Editing a minibinder against an Actinomycetes methyltransferase

The target, a class I SAM-dependent methyltransferase from Actinomycetes, or possibly one domain of it: MHELDQQLIARWSASINGQIIDAGCGPGHWTSYLHGQGATIEGIDLVPEFINDARRRFPEVPFRLGSFIAMESADRIASGVLAWYSLIHISPDDVPLALREFARILVPGGHLLIGFFDGLPRTPSHMRLQLRTTGPLSRWSAF

The starting binder, 64 residues long: MDEEFEEKVELGERIAEFIWSLVHPPVTLSVVFRPRDDPDELYEVIATADDDGEMVARVRRYRR

Computed backbone of the complex, before any changes:
């Protein structure tokens, strides 16, 4: 985990009073890190192997197998949603579904944090997201 | 060079505007990205609603 990422995410998490959902938690490193900082947090991932590994490594941290485009969570249960590089792995057509699920489970005034890479390494200005020409977020998966 | 910074900010703001149009409501949105060719930088675009419910955004740059 990168030092700047840790600073930003820890600061974001510390300002949240309530349940945080780590949407697309993978093997659970961010979920475990924030849990260790005192956050009320649960990790959700579609990949069974990731959830099994996360539960084995971090037995005191809650993890759940699930899809963040069709979450098994009630409306308005989360004060924060973390999607750290999660959206870059799904079909561009599914991204709006995920964002609507994040919005559905967040309380009013809740916090959404989304992390991803910018364009190609050498020329970031040439790999712009063009929302009107390529549809929502389709260019993000090319990272 | 501030030109590279402005281009990255513009990209982040467009991403934030798109996400904001889908989630609408009263959330605080942070869109964070790292240039692949410069791992020592991090950009955060922070979008909130003003009193009229319109998106306002500010940008924070993190460096080592």
């Amino acid at each position: 985990m990168h030092e700047l990422d840790q600073q930003l995410i820890a600061r974001w998490s510390a300002s949240i009073n309530g349940q945080i959902i780590d949407a697309g938690c993978g093997p659970g490193h961010w979920t475990s890190y924030l849990h260790g900082q005192g956050a009320t947090i649960e990790g959700i991932d579609l990949v069974p192997e990731f959830i099994n590994d996360a539960r084995r490594r971090f037995p005191e941290v809650p993890f759940r197998l699930g899809s963040f485009i069709a979450m098994e969570s009630a409306d308005r249960i989360a004060s924060g949603v973390l999607a750290w590089y999660s959206l870059i792995h799904i079909s561009p057509d599914d991204v709006p579904l995920a964002l609507r699920e994040f919005a559905r489970i967040l309380v009013p005034g809740g916090h959404l944090l989304i992390g991803f890479f910018d364009g190609l390494p050498r020329t970031p200005s040439h790999m712009r997201l063009q929302l009107r020409t390529t549809g929502p977020l389709s260019r993000w998966s090319a990272f | 060079m501030d030109e590279e910074f402005e281009e990255k900010v513009e990209l982040g703001e467009r991403i934030a505007e798109f996400i904001w149009s889908l989630v609408h409501p009263p959330v605080t949105l942070s869109v964070v990205f790292r240039p692949r060719d410069d791992p020592d930088e991090l950009y955060e675009v922070i979008a909130t609603a003003d009193d009229d419910g319109e998106m306002v955004a500010r940008v924070r740059r993190y460096r080592r």

The site centers on the target strand running from His111 to Phe116. The binder's first strand pairs with it through backbone hydrogen bonds from Thr28, Ser30 and Val32. On one side, the binder's helix lies against target Pro96, Leu99, Ile114 and Phe116. On the other, its sheet meets target Leu4 and Leu8.

Nothing here is measured: the structures and all effects on binding are computed predictions. Each variant is compared with the parent, the best design so far.

With p.Pro25His, the binder is predicted to bind better. Pro25, in the loop after the helix, has no steady target contact, whereas histidine rests against target Pro108. The pose shifts, and binder Leu11 reaches target Phe116. The flat imidazole plausibly suits the proline ring, though the repositioning may contribute too. This variant becomes the parent.

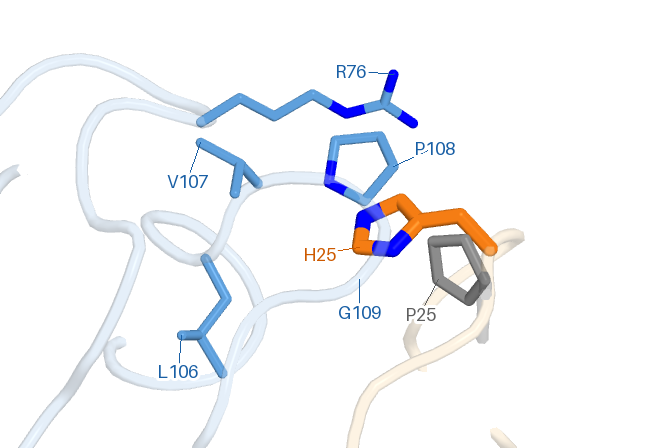
The p.Pro25His edit near target Leu106, Val107 and Pro108, with the old side chain gray, the new one orange and target residues blue. These views use one predicted model apiece and draw its polar contacts as dashes; the text counts only contacts that most of the models share.

For p.Phe33Met/p.Asp40Glu, the forecast is little change in affinity. Old and new side chains alike only graze the target, position 33 at Phe116 and position 40 at Leu4. Conservative swaps at such light contacts seem tolerated, and the parent stays.

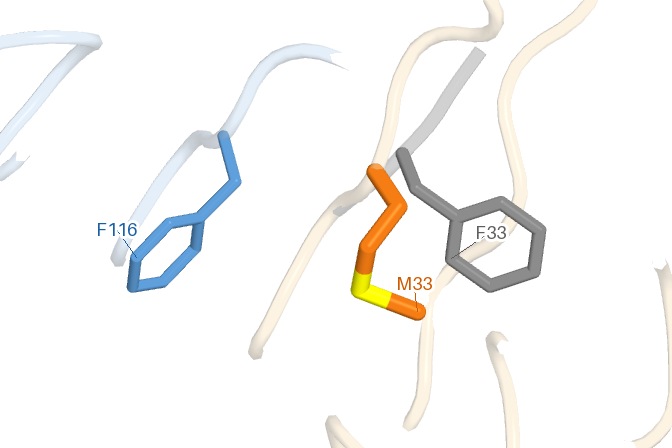
The p.Phe33Met edit beside target Phe116.

Predicted binding by p.Glu4Arg/p.Glu10Asp surpasses the parent's. Glu4, on the helix, sits near target Asp118, and arginine removes that pairing of negative charges without making a steady contact itself. Position 10 has none before or after, while binder Tyr62 gains target Leu4. Relief of repulsion is a reasonable explanation, but neither edit is tried alone. Both carry forward.

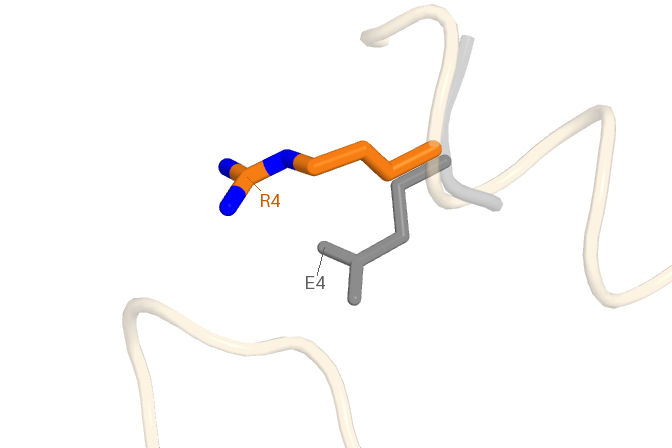
The p.Glu4Arg edit, with no target residue close enough to draw.

If p.Lys8Asn/p.Arg60Gln is made, the binder is expected to bind about equally well. Asn8, on the helix, just brushes target Asp118, and position 60, on the third strand, has no steady partner either way. Binder Arg34 adds backbone hydrogen bonds to target Phe116 and Asp118, with no evident benefit. The parent stays.

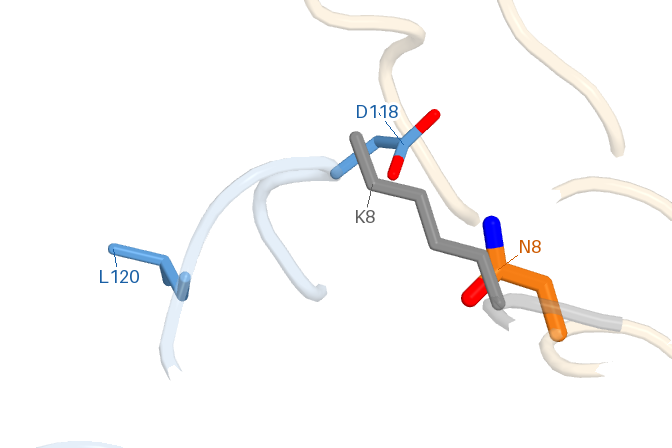
The p.Lys8Asn edit near target Asp118 and Leu120.

The prediction for p.Asp10Arg is an affinity loss. Neither side chain holds a steady target contact, but the pose shifts and binder Phe18 loses target Arg100. The charge reversal may act indirectly; the contacts at position 10 cannot explain it. Asp10 stays.

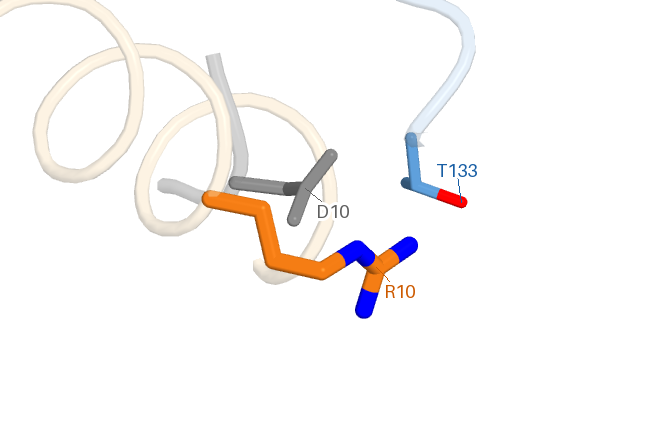
The p.Asp10Arg edit near target Thr133.

Binding by p.Leu22Ile is computed to trail the parent's. Both isomers sit against target Arg100 and Ala103, although binder Tyr62 loses target Leu4. Isoleucine branches closer to the backbone and favors helices less, which may matter at this end of the helix. Leu22 stays.

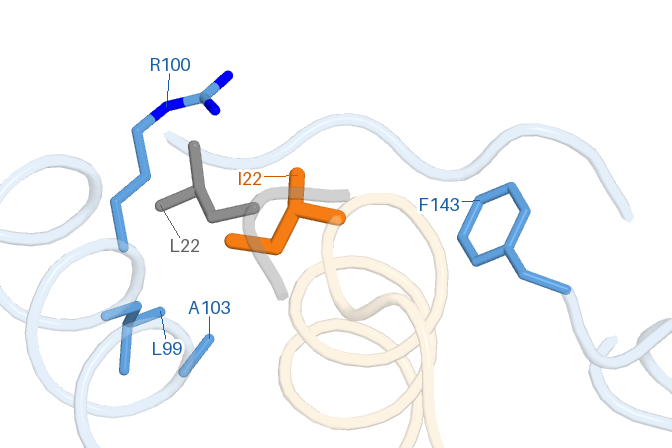
The p.Leu22Ile edit among target Leu99, Arg100, Ala103 and Phe143.

With p.Arg14Ile/p.Thr28Ala, the binder is expected to bind worse. On the helix, Ile14 keeps arginine's contact with target Leu131 and adds Arg128 and Arg132. On the strand, Ala28 keeps the backbone bonds to target Gly110 and Leu112 and the contact with His111. The pose shifts, but these contacts reveal no clear cause. Alanine's weaker preference for strands is one possibility. Neither edit is kept.

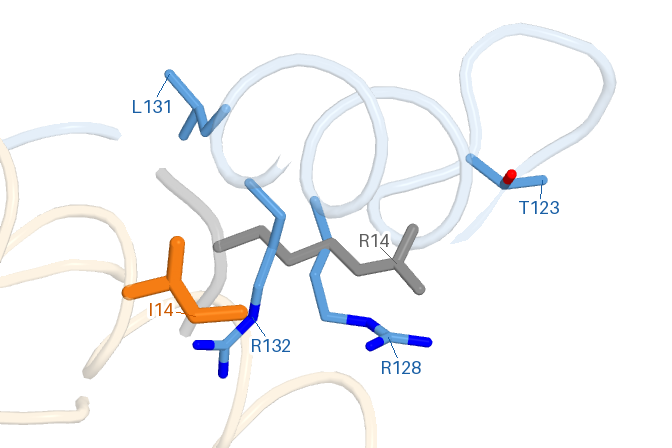
The p.Arg14Ile edit near target Arg128, Leu131 and Arg132.

For p.Glu17Phe/p.Arg60Leu, the forecast is lower affinity. Glu17, on the helix, only skims target Leu131, whereas phenylalanine lies against Trp140. Position 60 still lacks a steady partner, and binder Arg14 loses target Leu131. The new aromatic contact may not repay that disturbance, or an exposed Leu60 may carry its own cost. The parent stays.

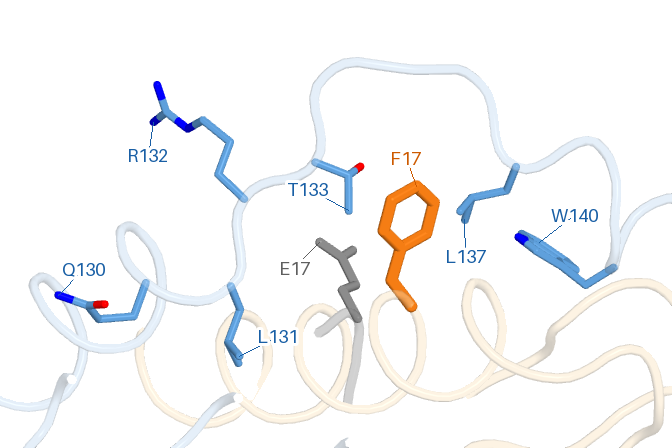
The p.Glu17Phe edit near target Leu131 and Trp140.

Predicted binding by p.Ile15Tyr/p.Arg34Leu falls far below the parent's. Ile15, on the helix, contacts target Leu99; tyrosine instead meets Phe116 and hydrogen-bonds to the backbone of Pro121. In the loop after the first strand, Leu34 keeps target Phe117 and makes backbone bonds, but cannot replace arginine's salt bridge to target Asp5. The pose shifts. Either extra bulk at 15 or the missing charge at 34 could be responsible, and both edits are dropped.

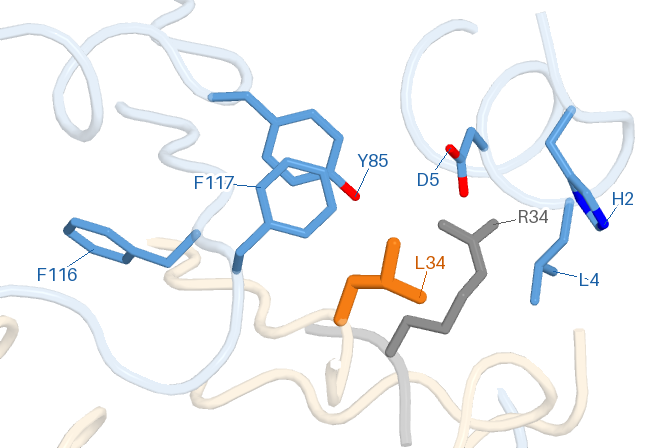
The p.Arg34Leu edit near target Asp5, Phe116 and Phe117.

If p.Phe18Thr/p.Val32Ala is made, the binder is predicted to bind worse. Phe18 spreads from the helix across target Pro96, Leu99, Arg100 and Met127, while threonine merely grazes Arg132. Ala32 gives up target Leu8 but retains Trp84 and the backbone bonds to Ile114 and Phe116. Losing the ring's broad hydrophobic cover looks the larger change, though this pair cannot separate the two. The parent stays.

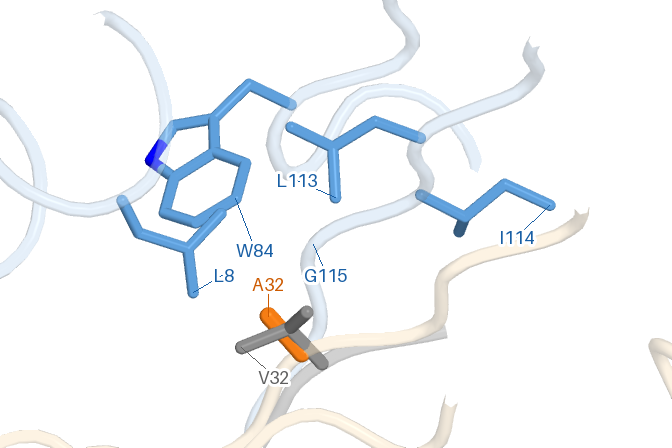
The p.Val32Ala edit near target Leu8, Trp84 and Ile114.

The prediction for p.Val23Arg/p.Ala57Asn is a large affinity loss. Val23, just past the helix, touches target Ala103, and Ala57, on the third strand, touches Trp140. Neither replacement finds a steady partner. Both spots plausibly prefer compact nonpolar side chains to larger polar ones, though their shares of the loss are unknown. Neither edit is kept.

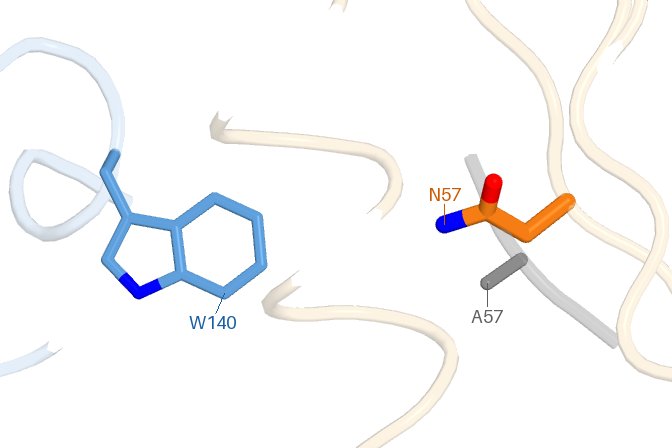
The p.Ala57Asn edit beside target Trp140.

Binding by p.Phe18Leu/p.Asp40Asn is computed to trail the parent's by a wide margin. Of the phenylalanine's partners, Leu18 keeps only target Leu99, and the pose shifts. Asn40 remains at the fringe, near target Leu4. As with threonine, a smaller residue at 18 accompanies a loss, suggesting that hydrophobicity alone cannot replace the ring's reach. The parent stays.

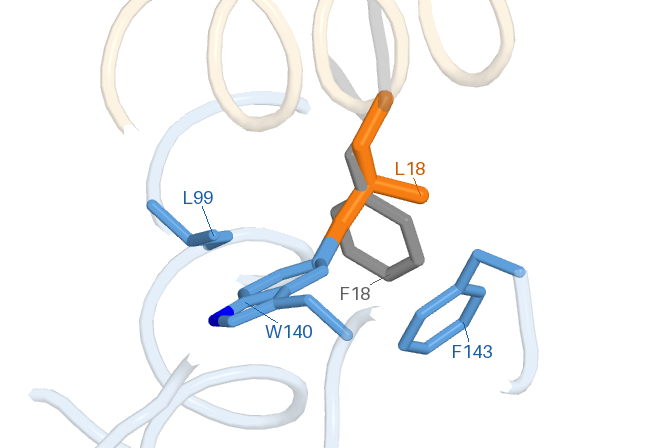
The p.Phe18Leu edit near target Leu99, Trp140 and Phe143.

With p.Ile15Met/p.Ser30Ala, the binder is expected to bind far worse. Met15 still touches target Leu99. Ala30 preserves the backbone bonds to target Leu112 and Ile114 but loses serine's contact with Leu113, and the pose shifts. A more flexible side chain on the helix and a smaller one on the strand may both loosen the fit. Both are dropped.

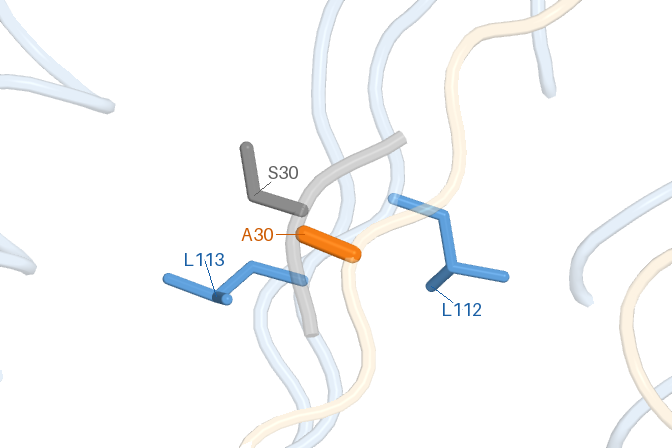
The p.Ser30Ala edit beside target Leu112 and Leu113.

For p.Asp40Pro, the forecast is an affinity loss. Position 40 hardly touches the target either way, but neighboring Pro39 loses its backbone hydrogen bond to target His2, and binder Arg14 loses target Leu131. Since glutamate seems tolerated here, proline's constraint on the loop is a plausible cause. Asp40 stays.

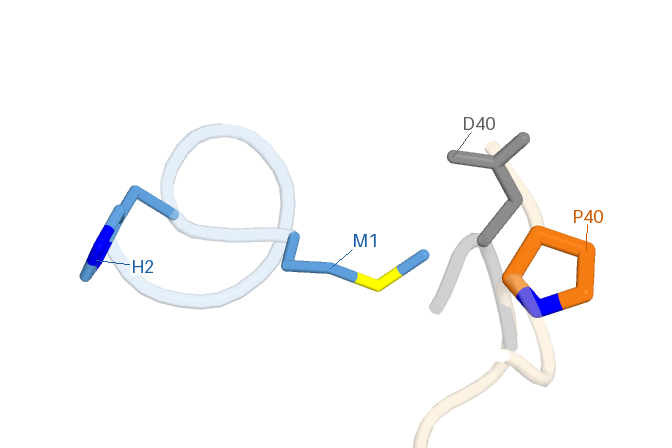
The p.Asp40Pro edit near target Met1 and His2.

Predicted binding by p.Arg36Asn resembles the parent's. Neither loop side chain has a steady target contact. The bond from binder Pro39 to target His2 disappears here too, so its loss alone probably does not explain the previous result. The parent stays.

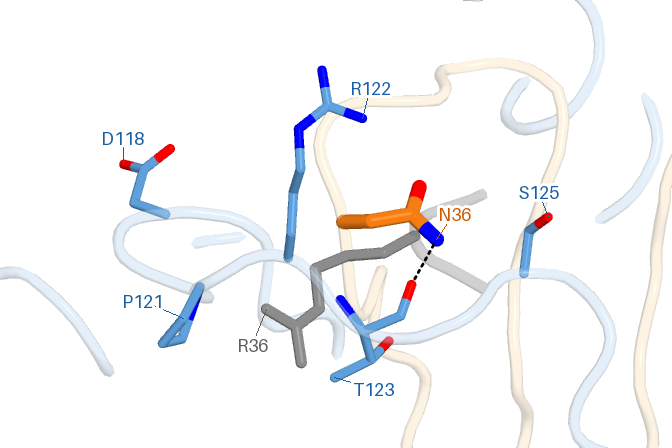
The p.Arg36Asn edit near target Asp118, Pro121 and Arg122.

If p.Glu13Leu/p.Val32Ala is made, the binder is predicted to bind better. Leu13 gives up glutamate's hydrogen bond to target Trp140 but stays against the ring, and binder Phe5 and Val9 join it. This nonpolar helix face plausibly suits the indole. Ala32 again keeps its backbone bonds and releases target Leu8, which binder Leu42 picks up. Having appeared in both a loss and a gain, Ala32 seems tolerable, but its own effect is unresolved. This variant becomes the parent.

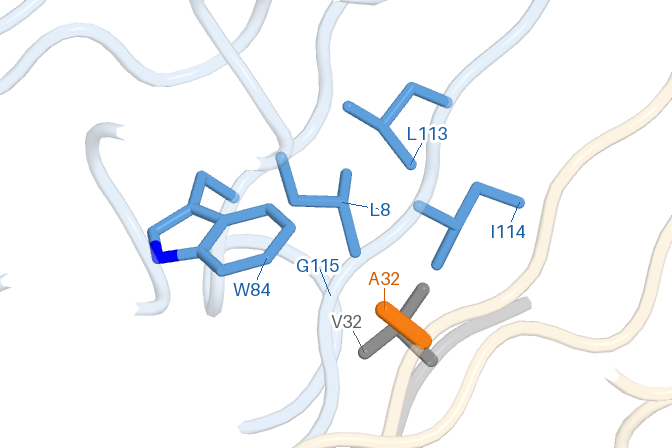
The p.Val32Ala edit among target Leu8, Trp84 and Leu113.

The prediction for p.Glu7Arg/p.Leu11Arg is roughly unchanged affinity. On the helix, Arg7 loses glutamate's contact with target Pro124. Arg11 keeps target Phe116 and exchanges Met127 for Leu120, its long aliphatic stem perhaps standing in for leucine. The parent stays.

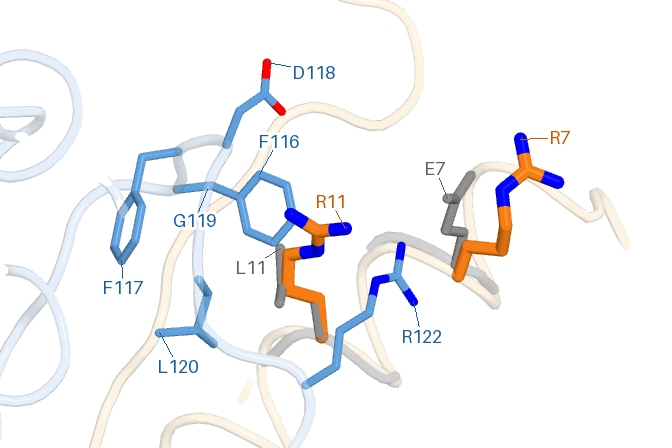
The p.Leu11Arg and p.Glu7Arg edits, with target Phe116, Asp118 and Leu120.

Binding by p.Ile15Met, now alone, is computed to trail the parent's. In this parent, Ile15 spans target Leu99 and Phe116, whereas methionine contacts only Leu99. Isoleucine's compact, branched shape seems to fit better, consistent with both earlier losses involving position 15. Ile15 stays.

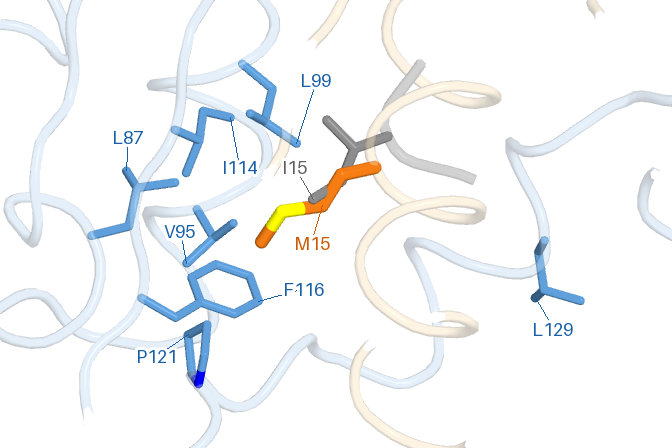
The p.Ile15Met edit among target Leu99, Ile114 and Phe116.

The best design is p.Glu4Arg/p.Glu10Asp/p.Glu13Leu/p.Pro25His/p.Val32Ala, predicted with a confident interface and far better binding than the start: MDERFEEKVDLGLRIAEFIWSLVHHPVTLSVAFRPRDDPDELYEVIATADDDGEMVARVRRYRR

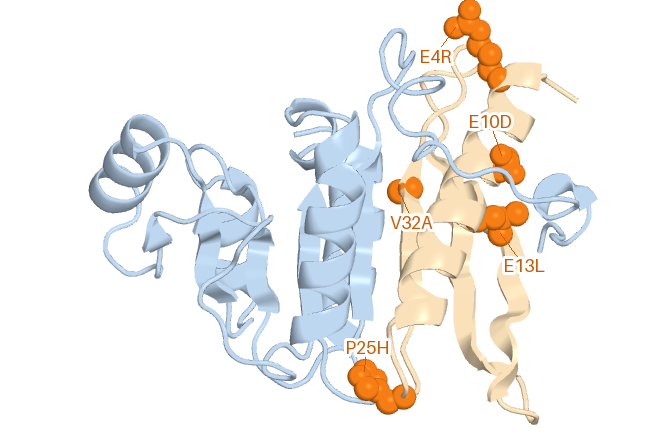
The final complex, with the target pale blue, the binder pale orange and side chains that differ from the start as orange spheres.

The predictions favor a binder that pairs positions 28, 30 and 32 with the target strand and covers the adjoining hydrophobic surface. On the helix, they favor Ile15 between target Leu99 and Phe116, a broad aromatic ring at 18 over Pro96, Leu99 and Arg100, and Leu22 against Ala103. His25 suits target Pro108. With less certainty, because the edits are paired, they favor Leu13 on target Trp140, compact nonpolar residues at 23 and 57, serine at 30, Arg34 opposite target Asp5, and no acid at 4 near target Asp118.

They disfavor shrinking Phe18, swapping Ile15 or Leu22 even for similar residues, and placing arginine at 10 or proline at 40. Positions 7, 8, 11, 33 and 36 appear more forgiving.